# Side-chain requirements of a nanobody against a tRNA-binding domain-containing protein

The target, a tRNA-binding domain-containing protein from Dellaglioa: MLISSYNLKNVGDTLMVVLREDVEQQSSELKNNVVRIFDGKSNMTLGFNFLKISEALPNLIGNGQVFLTENQVEKLNELIASAGFDDKLVLDEDPKFVVGYVAESTEHPDSDHLHVTKIQVNNNEMLDIVCGAPNIEQGQLVVVAKVGAMMPTGAIIWPGKLRGIESYGMVSSAQELGIPNAPTAHGILVLDDKTNHVGDAFDFEKVARLFA

The starting binder, a nanobody of 126 residues: EVQLVESGGGLVQAGDSLRLSCTASGRISDDRLMAWFRQAPGKEREFVSVIRRSDGFTDYADSVRGRFSISADSAKNTVYLQMNSLKPEDTAVYYCAVGGLSFSAYYTREGFYNHWGQGTQVTVSS

Predicted structure:
Amino acid sequence: MLISSYNLKNVGDTLMVVLREDVEQQSSELKNNVVRIFDGKSNMTLGFNFLKISEALPNLIGNGQVFLTENQVEKLNELIASAGFDDKLVLDEDPKFVVGYVAESTEHPDSDHLHVTKIQVNNNEMLDIVCGAPNIEQGQLVVVAKVGAMMPTGAIIWPGKLRGIESYGMVSSAQELGIPNAPTAHGILVLDDKTNHVGDAFDFEKVARLFA
Amino acid sequence: EVQLVESGGGLVQAGDSLRLSCTASGRISDDRLMAWFRQAPGKEREFVSVIRRSDGFTDYADSVRGRFSISADSAKNTVYLQMNSLKPEDTAVYYCAVGGLSFSAYYTREGFYNHWGQGTQVTVSS
């Protein structure tokens, strides 16, 4: 997992990289413009901040989430090593927003407004997802934000637990996906099965053009 | 831009009740989640309760379940938190928040709320 963001205008010349979810006891260590963020108990690396990153990656452009190339990841690994850190970043090309098929949907045992779902995504993986949308039902094609997805707001999807039931993703509404001019339909976005297939990477620009 | 104003905080004794109010300055769609969070000194902000007015969905953190009750007056664009059987560990600044347009089950995560009030102090002495 490698989640990267860069926003020169609103945050400054810092590339932020997230590898793992935050923990209660976090520490940081700055060496040579590289900030390592880690679990203070286990010494597990959670992420890095690369200060003055335009000096090493002068063509980096972004207004939120960015998707690094293999060459950019290699350059970051050079900066990490030169700073004296032992970590090695690995490029993550697994799509995080995908078309999912709702294989099962049942009411949550402790809530009449939550549904426990099993949703097939890419690579034949089945995800357990708790969904609060009134229109969720078995047989739909939906947009799944997998664990490691960064929502348009900057929020990252992590594993969750709700009233004793674990959830490994989010079924998204058109508004949560930031789709301009999307219908104000009540609930999650349900996809047409003629032009969308289970496991497809979700194409934000293509869908935005359909509503334009 | 929606402004949220909390009120009803104060100093009380353990076992007492308080009712907090959160009034929005503008109209909020009934589908949007409205929630209470709290932050005790030296701690991270934590989830307390949520309501979705469109269908009456509510939930509570385990630490307050059975003692706190969330409700709404849609005509007044106001959400209430009735806090009963207060304990010293309920001492915190209480914040009202509005969700970004979410039906997701991630309503306990503060990162999914994009409008916040200034907070109201609740102090429970033993």

Numbering is sequential along each chain, not by an antibody scheme. The target site combined hydrophobic side chains (V130, I157, L162, M170) and exposed backbone (G132, W158, G169) with charged residues (E21, R163, E176) and the histidines H113 and H186. The nanobody approached it mainly through CDR3, with further contacts from CDR1 and CDR2.

All structures and binding effects here, however plausible, were computed rather than measured. Each variant was compared with its parent, the best design up to that point.

## 1. Position 103

Swapping F to Y at position 103 in CDR3 was predicted to be helpful. Both residues formed a backbone hydrogen bond with target G132 and packed against G132, A133, P134 and G187. Tyrosine traded target H186 for S173, bonded through its backbone to target E176, and reached the backbone of G187 with its hydroxyl. An aromatic ring with a polar tip apparently suited this spot, and the variant became the parent.

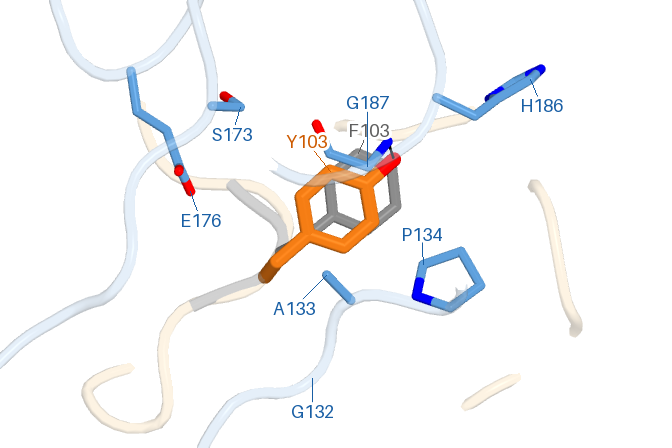
F to Y at position 103 near target G132, E176 and G187, with the old side chain gray, the new one orange and target residues blue. The close-ups each come from a single predicted structure, whose polar contacts are dashed; the text counts only contacts that most of the models share.

## 2. Position 103

With Y to E at position 103, the design scored far below the parent. No reliable pose emerged. Glutamate probably failed to replace the ring's packing, and its charge may have been repelled by target E176.

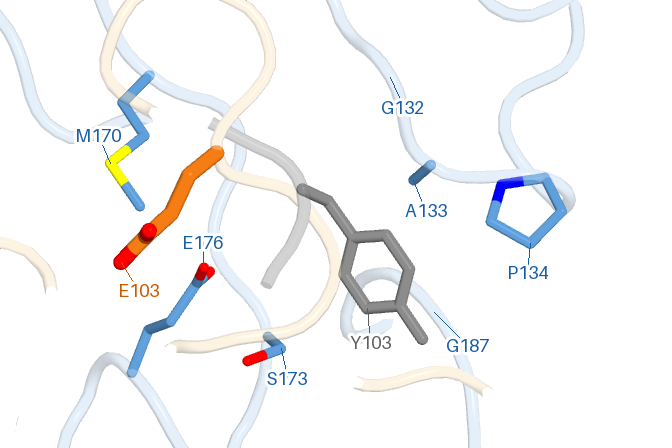
Y to E at position 103, with target G132, P134 and E176.

## 3. Position 104

The modelled interface deteriorated sharply with S to G at position 104 in CDR3. Serine had rested on target M170, whereas glycine only grazed M170 and E176, and binder Y106 lost a backbone partner, target S167. Glycine's flexibility may also have loosened the loop.

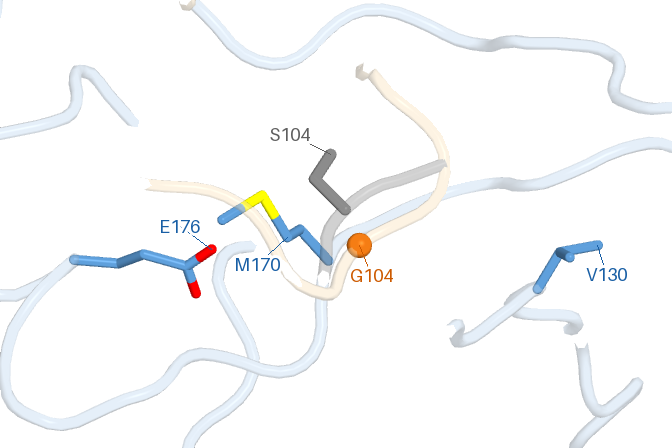
S to G at position 104, with target M170 and E176.

## 4. Position 52

Changing R to Y at position 52 in CDR2 was expected to hurt considerably. Arginine had hydrogen-bonded to the backbone of target G132, but tyrosine made no lasting contact, and binder Y103 came away from target P134 and S173. A rigid ring presumably could not follow arginine's path to that backbone.

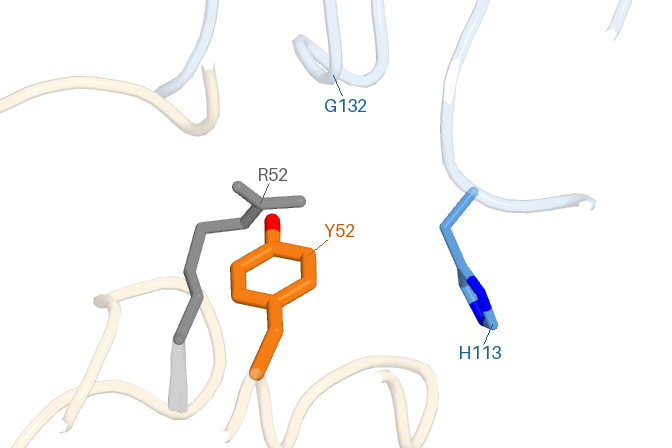
R to Y at position 52, with target H113 and G132.

## 5. Position 52

R to E at position 52 came out far behind in the prediction, leaving no dependable pose. A carboxylate cannot donate a hydrogen bond to a backbone carbonyl, so glutamate was unlikely to take over the link to target G132.

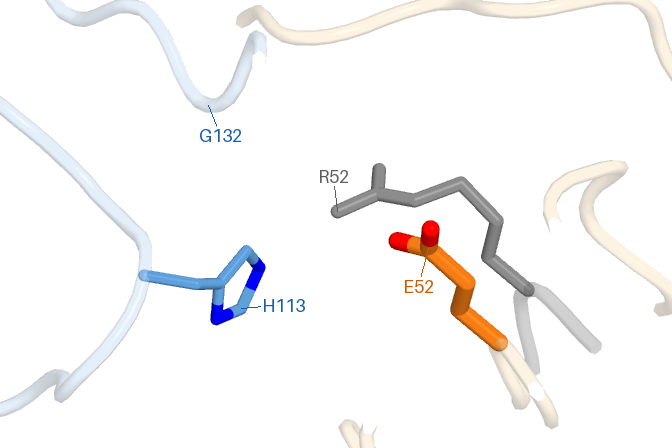
R to E at position 52, with target H113 and G132.

## 6. Position 57

The swap of F to K at position 57 in CDR2 was predicted to be very harmful. Phenylalanine had lain against target H113 and L114. The nanobody now adopted a different pose, in which lysine merely brushed target D22, suggesting that the ring had helped to orient it.

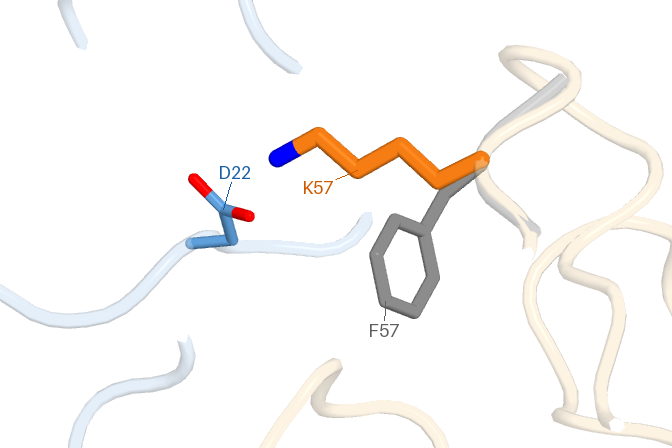
F to K at position 57 near target D22, with the old binder laid onto the new pose.

## 7. Positions 57 and 109

Together, F to H at position 57 and R to Y at position 109 in CDR3 scored far below the parent. The complex could not be placed with confidence. Histidine made the ring facing target H113 and L114 more polar, while tyrosine removed the arginine that had formed a salt bridge with target E21 and bonded to the backbone of P159. Either change could have been responsible.

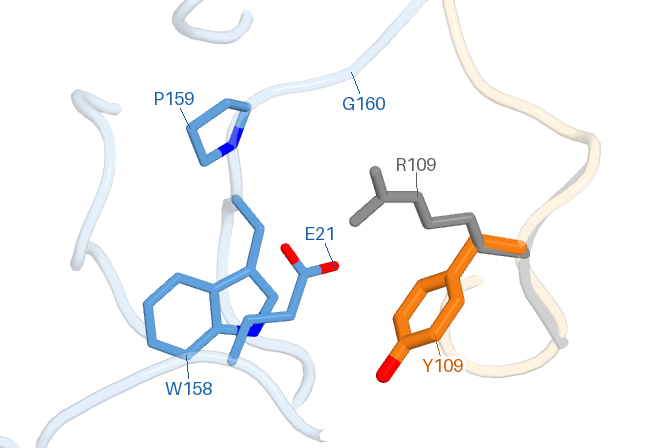
R to Y at position 109 near target E21 and P159, with the variant laid onto the earlier design's pose.

## 8. Position 32

The modelled interface improved with R to Y at position 32 in CDR1. Arginine had hardly met target Q175, whereas tyrosine packed on it, plausibly because a flat ring lies well against an amide. Binder S29 also bonded to Q175, and binder S102 replaced L101 against target E176, although binder D55 let go of target H113. This variant became the parent.

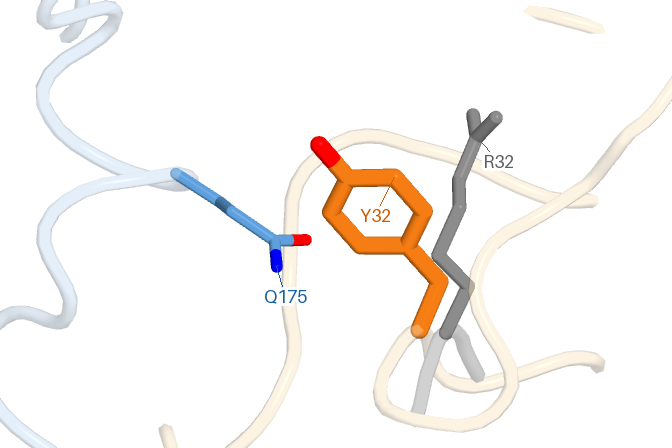
R to Y at position 32, with target Q175.

## 9. Positions 112 and 114

Combining F to W at position 112 with N to Q at position 114, both in CDR3, came out ahead in the prediction. Tryptophan kept the packing on target A155 and I157 and extended it to M170, while the longer glutamine settled against target T153, which asparagine had only skimmed. Binder D55 regained target H113 and binder L101 met target M151, though binder S29 and Y32 lost their hold on target Q175. Greater reach was a plausible benefit, but neither swap was tested alone. Both passed into the new parent.

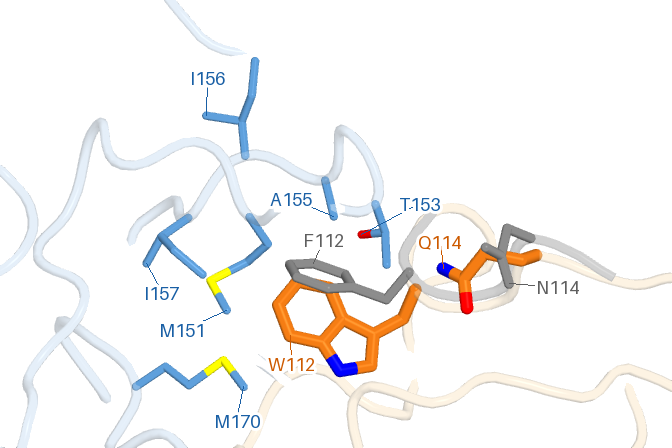
F to W at position 112 and N to Q at position 114, with target T153, A155, I157 and M170.

## 10. Positions 53 and 105

R to W at position 53 in CDR2, paired with A to P at position 105 in CDR3, was expected to hurt badly. Neither residue at 53 engaged the target consistently. Proline kept alanine's contact with target V130 but exchanged L162 for S167 and M170, and binder D55 lost target H113. Proline may have strained the loop, although the tryptophan could not be excluded as a cause.

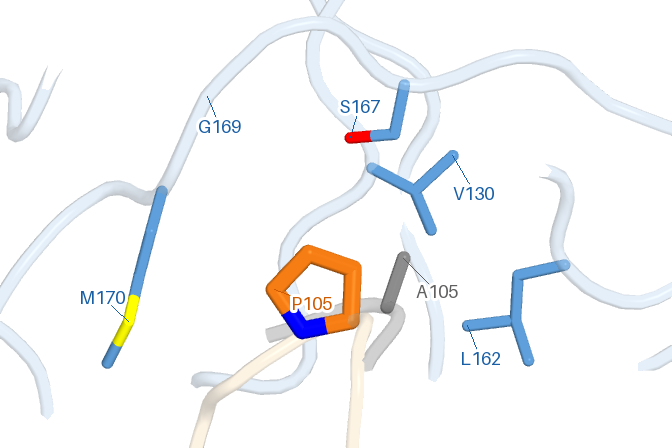
A to P at position 105, with target V130, L162, S167 and M170.

## 11. Positions 29 and 54

A variant carrying S to D at position 29 in CDR1 and S to I at position 54 in CDR2 scored well below the parent. Aspartate lost serine's faint contact with target Q175, while isoleucine packed more fully on target H186. Binder L101 shifted from target M151, T153 and M170 toward Q175, and that loss of largely hydrophobic packing may have outweighed the gain.

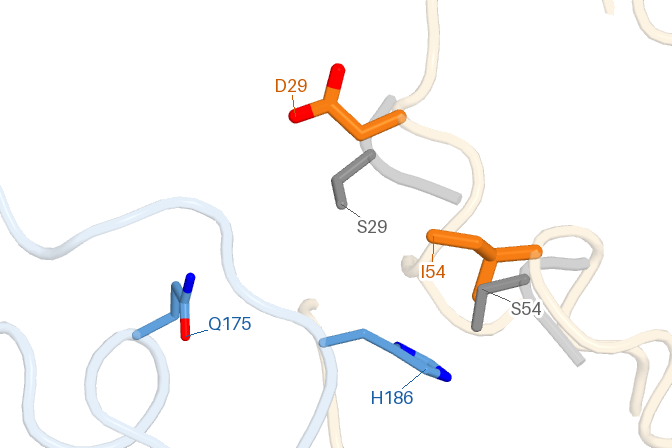
S to D at position 29 and S to I at position 54, with target Q175 and H186.

## 12. Position 31

D to S at position 31 in CDR1 made the modelled interface deteriorate markedly. Aspartate had packed on target H186 and hydrogen-bonded to it, whereas serine scarcely reached it. Binder L101 also left target M151. The histidine seemed to favor the longer, acidic partner.

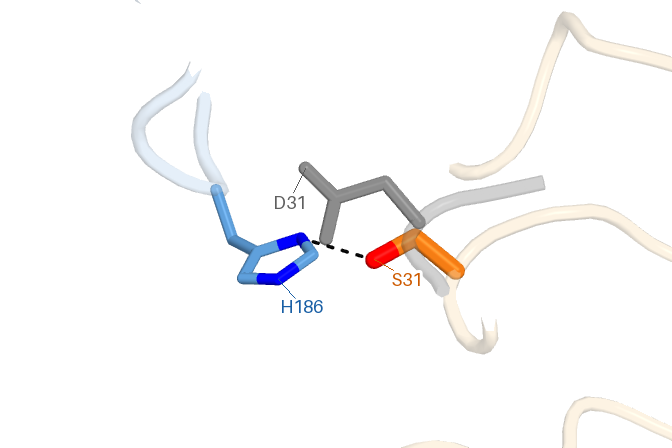
D to S at position 31, with target H186.

## 13. Positions 54 and 105

Joining S to I at position 54 with A to P at position 105 was predicted to be strongly harmful. Isoleucine again packed on target H186, and proline again gave up target L162 while touching V130 and S167. Binder Y106 lost target G160 and its bond to S167, and binder L101 lost target M170. Distortion of CDR3 would fit both proline variants, but neither isolated that swap.

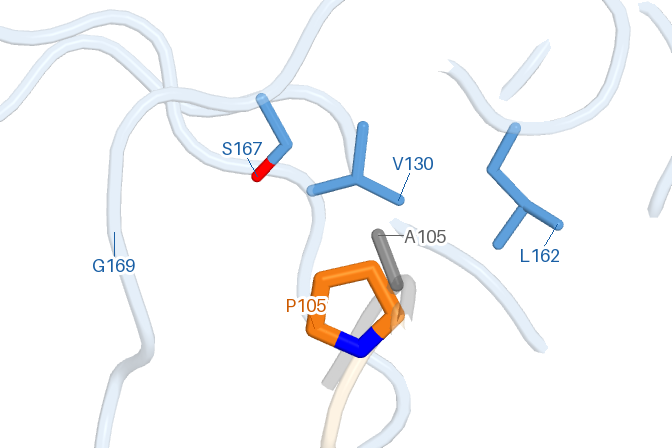
A to P at position 105, with target V130, L162 and S167.

## 14. Positions 100 and 106

G to L at position 100 with Y to I at position 106, both in CDR3, finished far behind in the prediction. Glycine had only grazed target E176, and leucine packed on target T153. However, tyrosine had lain against target I157, W158, G160 and G169 and bonded to the backbones of W158, S167 and G169, whereas isoleucine just brushed G160. That loss seemed the likelier cause.

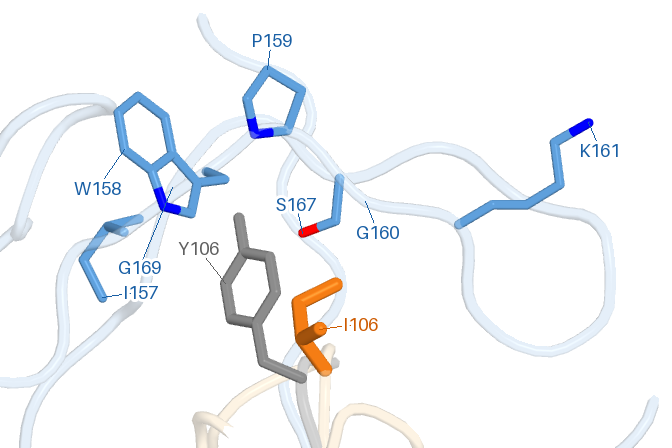
Y to I at position 106, with target I157, W158, G160, S167 and G169.

## 15. Positions 107 and 114

The CDR3 swaps Y to R at position 107 and Q to F at position 114 were together expected to hurt severely. No trustworthy pose remained. Arginine put a charge where tyrosine had covered hydrophobic target L162, and phenylalanine added bulk where glutamine had met target T153. Their effects could not be separated.

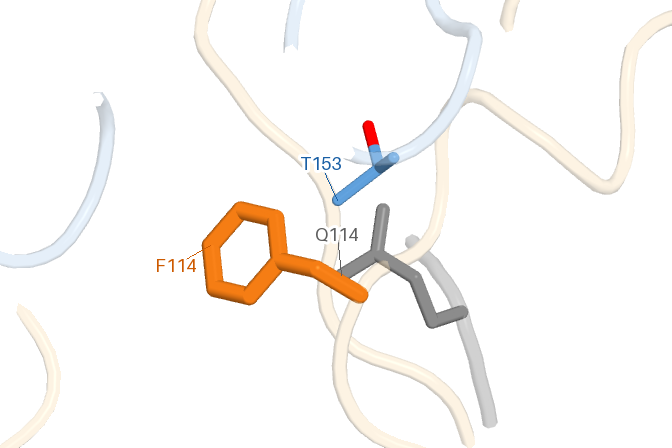
Q to F at position 114, with target T153.

## 16. Position 106

On its own, Y to I at position 106 scored far below the parent. Isoleucine packed on target I157 and M170 but made none of tyrosine's hydrogen bonds. Binder R52 and D55 also lost target G132 and H113, respectively, despite new contacts from binder S102 and W112 to target E176. Hydrophobic bulk apparently could not replace a long ring tipped with a hydroxyl.

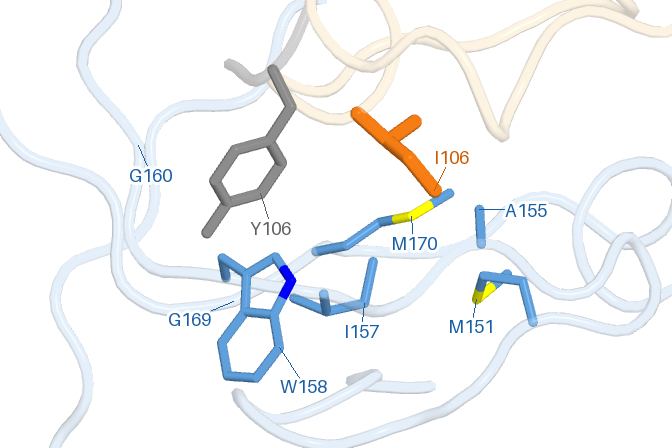
Y to I at position 106, with target I157, W158, G169 and M170.

## 17. Position 29

Taken alone, S to D at position 29 was predicted to be very harmful. The slight contact with target Q175 vanished and binder L101 again left target M151, T153 and M170, while binder S102 gained a bond to target E176. This swap could therefore account for variant 11 without the isoleucine, though the contacts did not reveal why it disturbed CDR3.

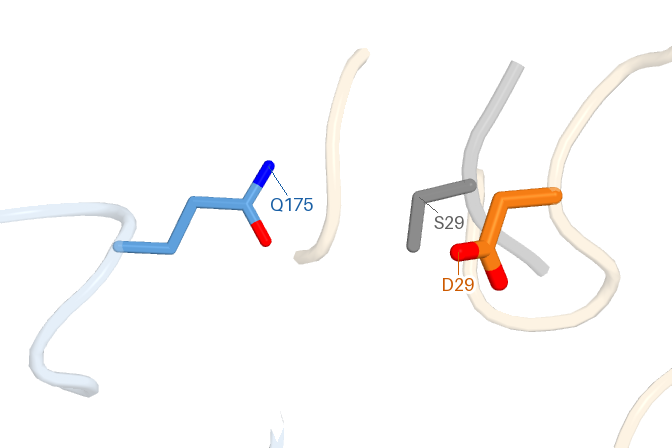
S to D at position 29, with target Q175.

## 18. Position 52

The modelled interface deteriorated greatly with R to H at position 52. Histidine found no stable target partner, the bond to target G132 disappeared, and binder L101 lost target M151, T153 and M170. Like tyrosine and glutamate, histidine lacked the long, positively charged side chain that this position seemed to need.

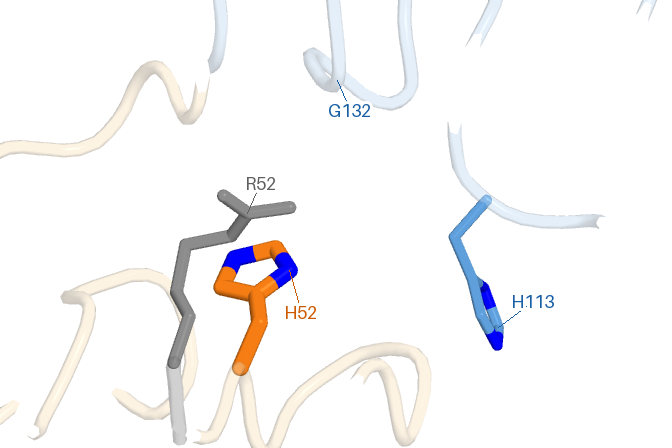
R to H at position 52, with target H113 and G132.

## The resulting design and the target's preferences

The best design was variant 9: EVQLVESGGGLVQAGDSLRLSCTASGRISDDYLMAWFRQAPGKEREFVSVIRRSDGFTDYADSVRGRFSISADSAKNTVYLQMNSLKPEDTAVYYCAVGGLSYSAYYTREGWYQHWGQGTQVTVSS

It carried R to Y at position 32, F to Y at position 103, F to W at position 112 and N to Q at position 114. It scored far above the starting nanobody, and its predicted interface was a confident one.

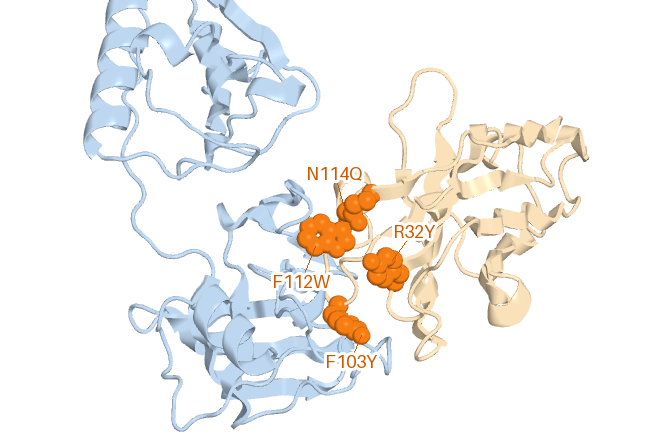
The final complex, with the target pale blue, the binder pale orange and side chains differing from the start as orange spheres.

The predictions favored a CDR3 built around tyrosines at binder positions 103 and 106, each combining ring packing with hydrogen bonds to target backbone. Serine at 104 was preferred against target M170, and tryptophan at 112 with glutamine at 114 were favored as a pair over target T153, A155, I157 and M170. Outside CDR3, they favored arginine at 52 for target G132, phenylalanine at 57 for target H113 and L114, and aspartate at 31 for target H186. Tyrosine was preferred at 32, although its packing on target Q175 did not persist. Binder L101, A105, Y107 and R109 also carried contacts, but were never swapped singly.

The predictions argued against acidic residues at binder positions 29, 52 and 103, rings in place of R52, lysine at 57, serine at 31, glycine at 104 and isoleucine at 106. Proline at 105 was suspect, though only ever tested in pairs. Overall, they favored extending existing contacts while preserving the hydrogen bonds to the target's exposed backbone.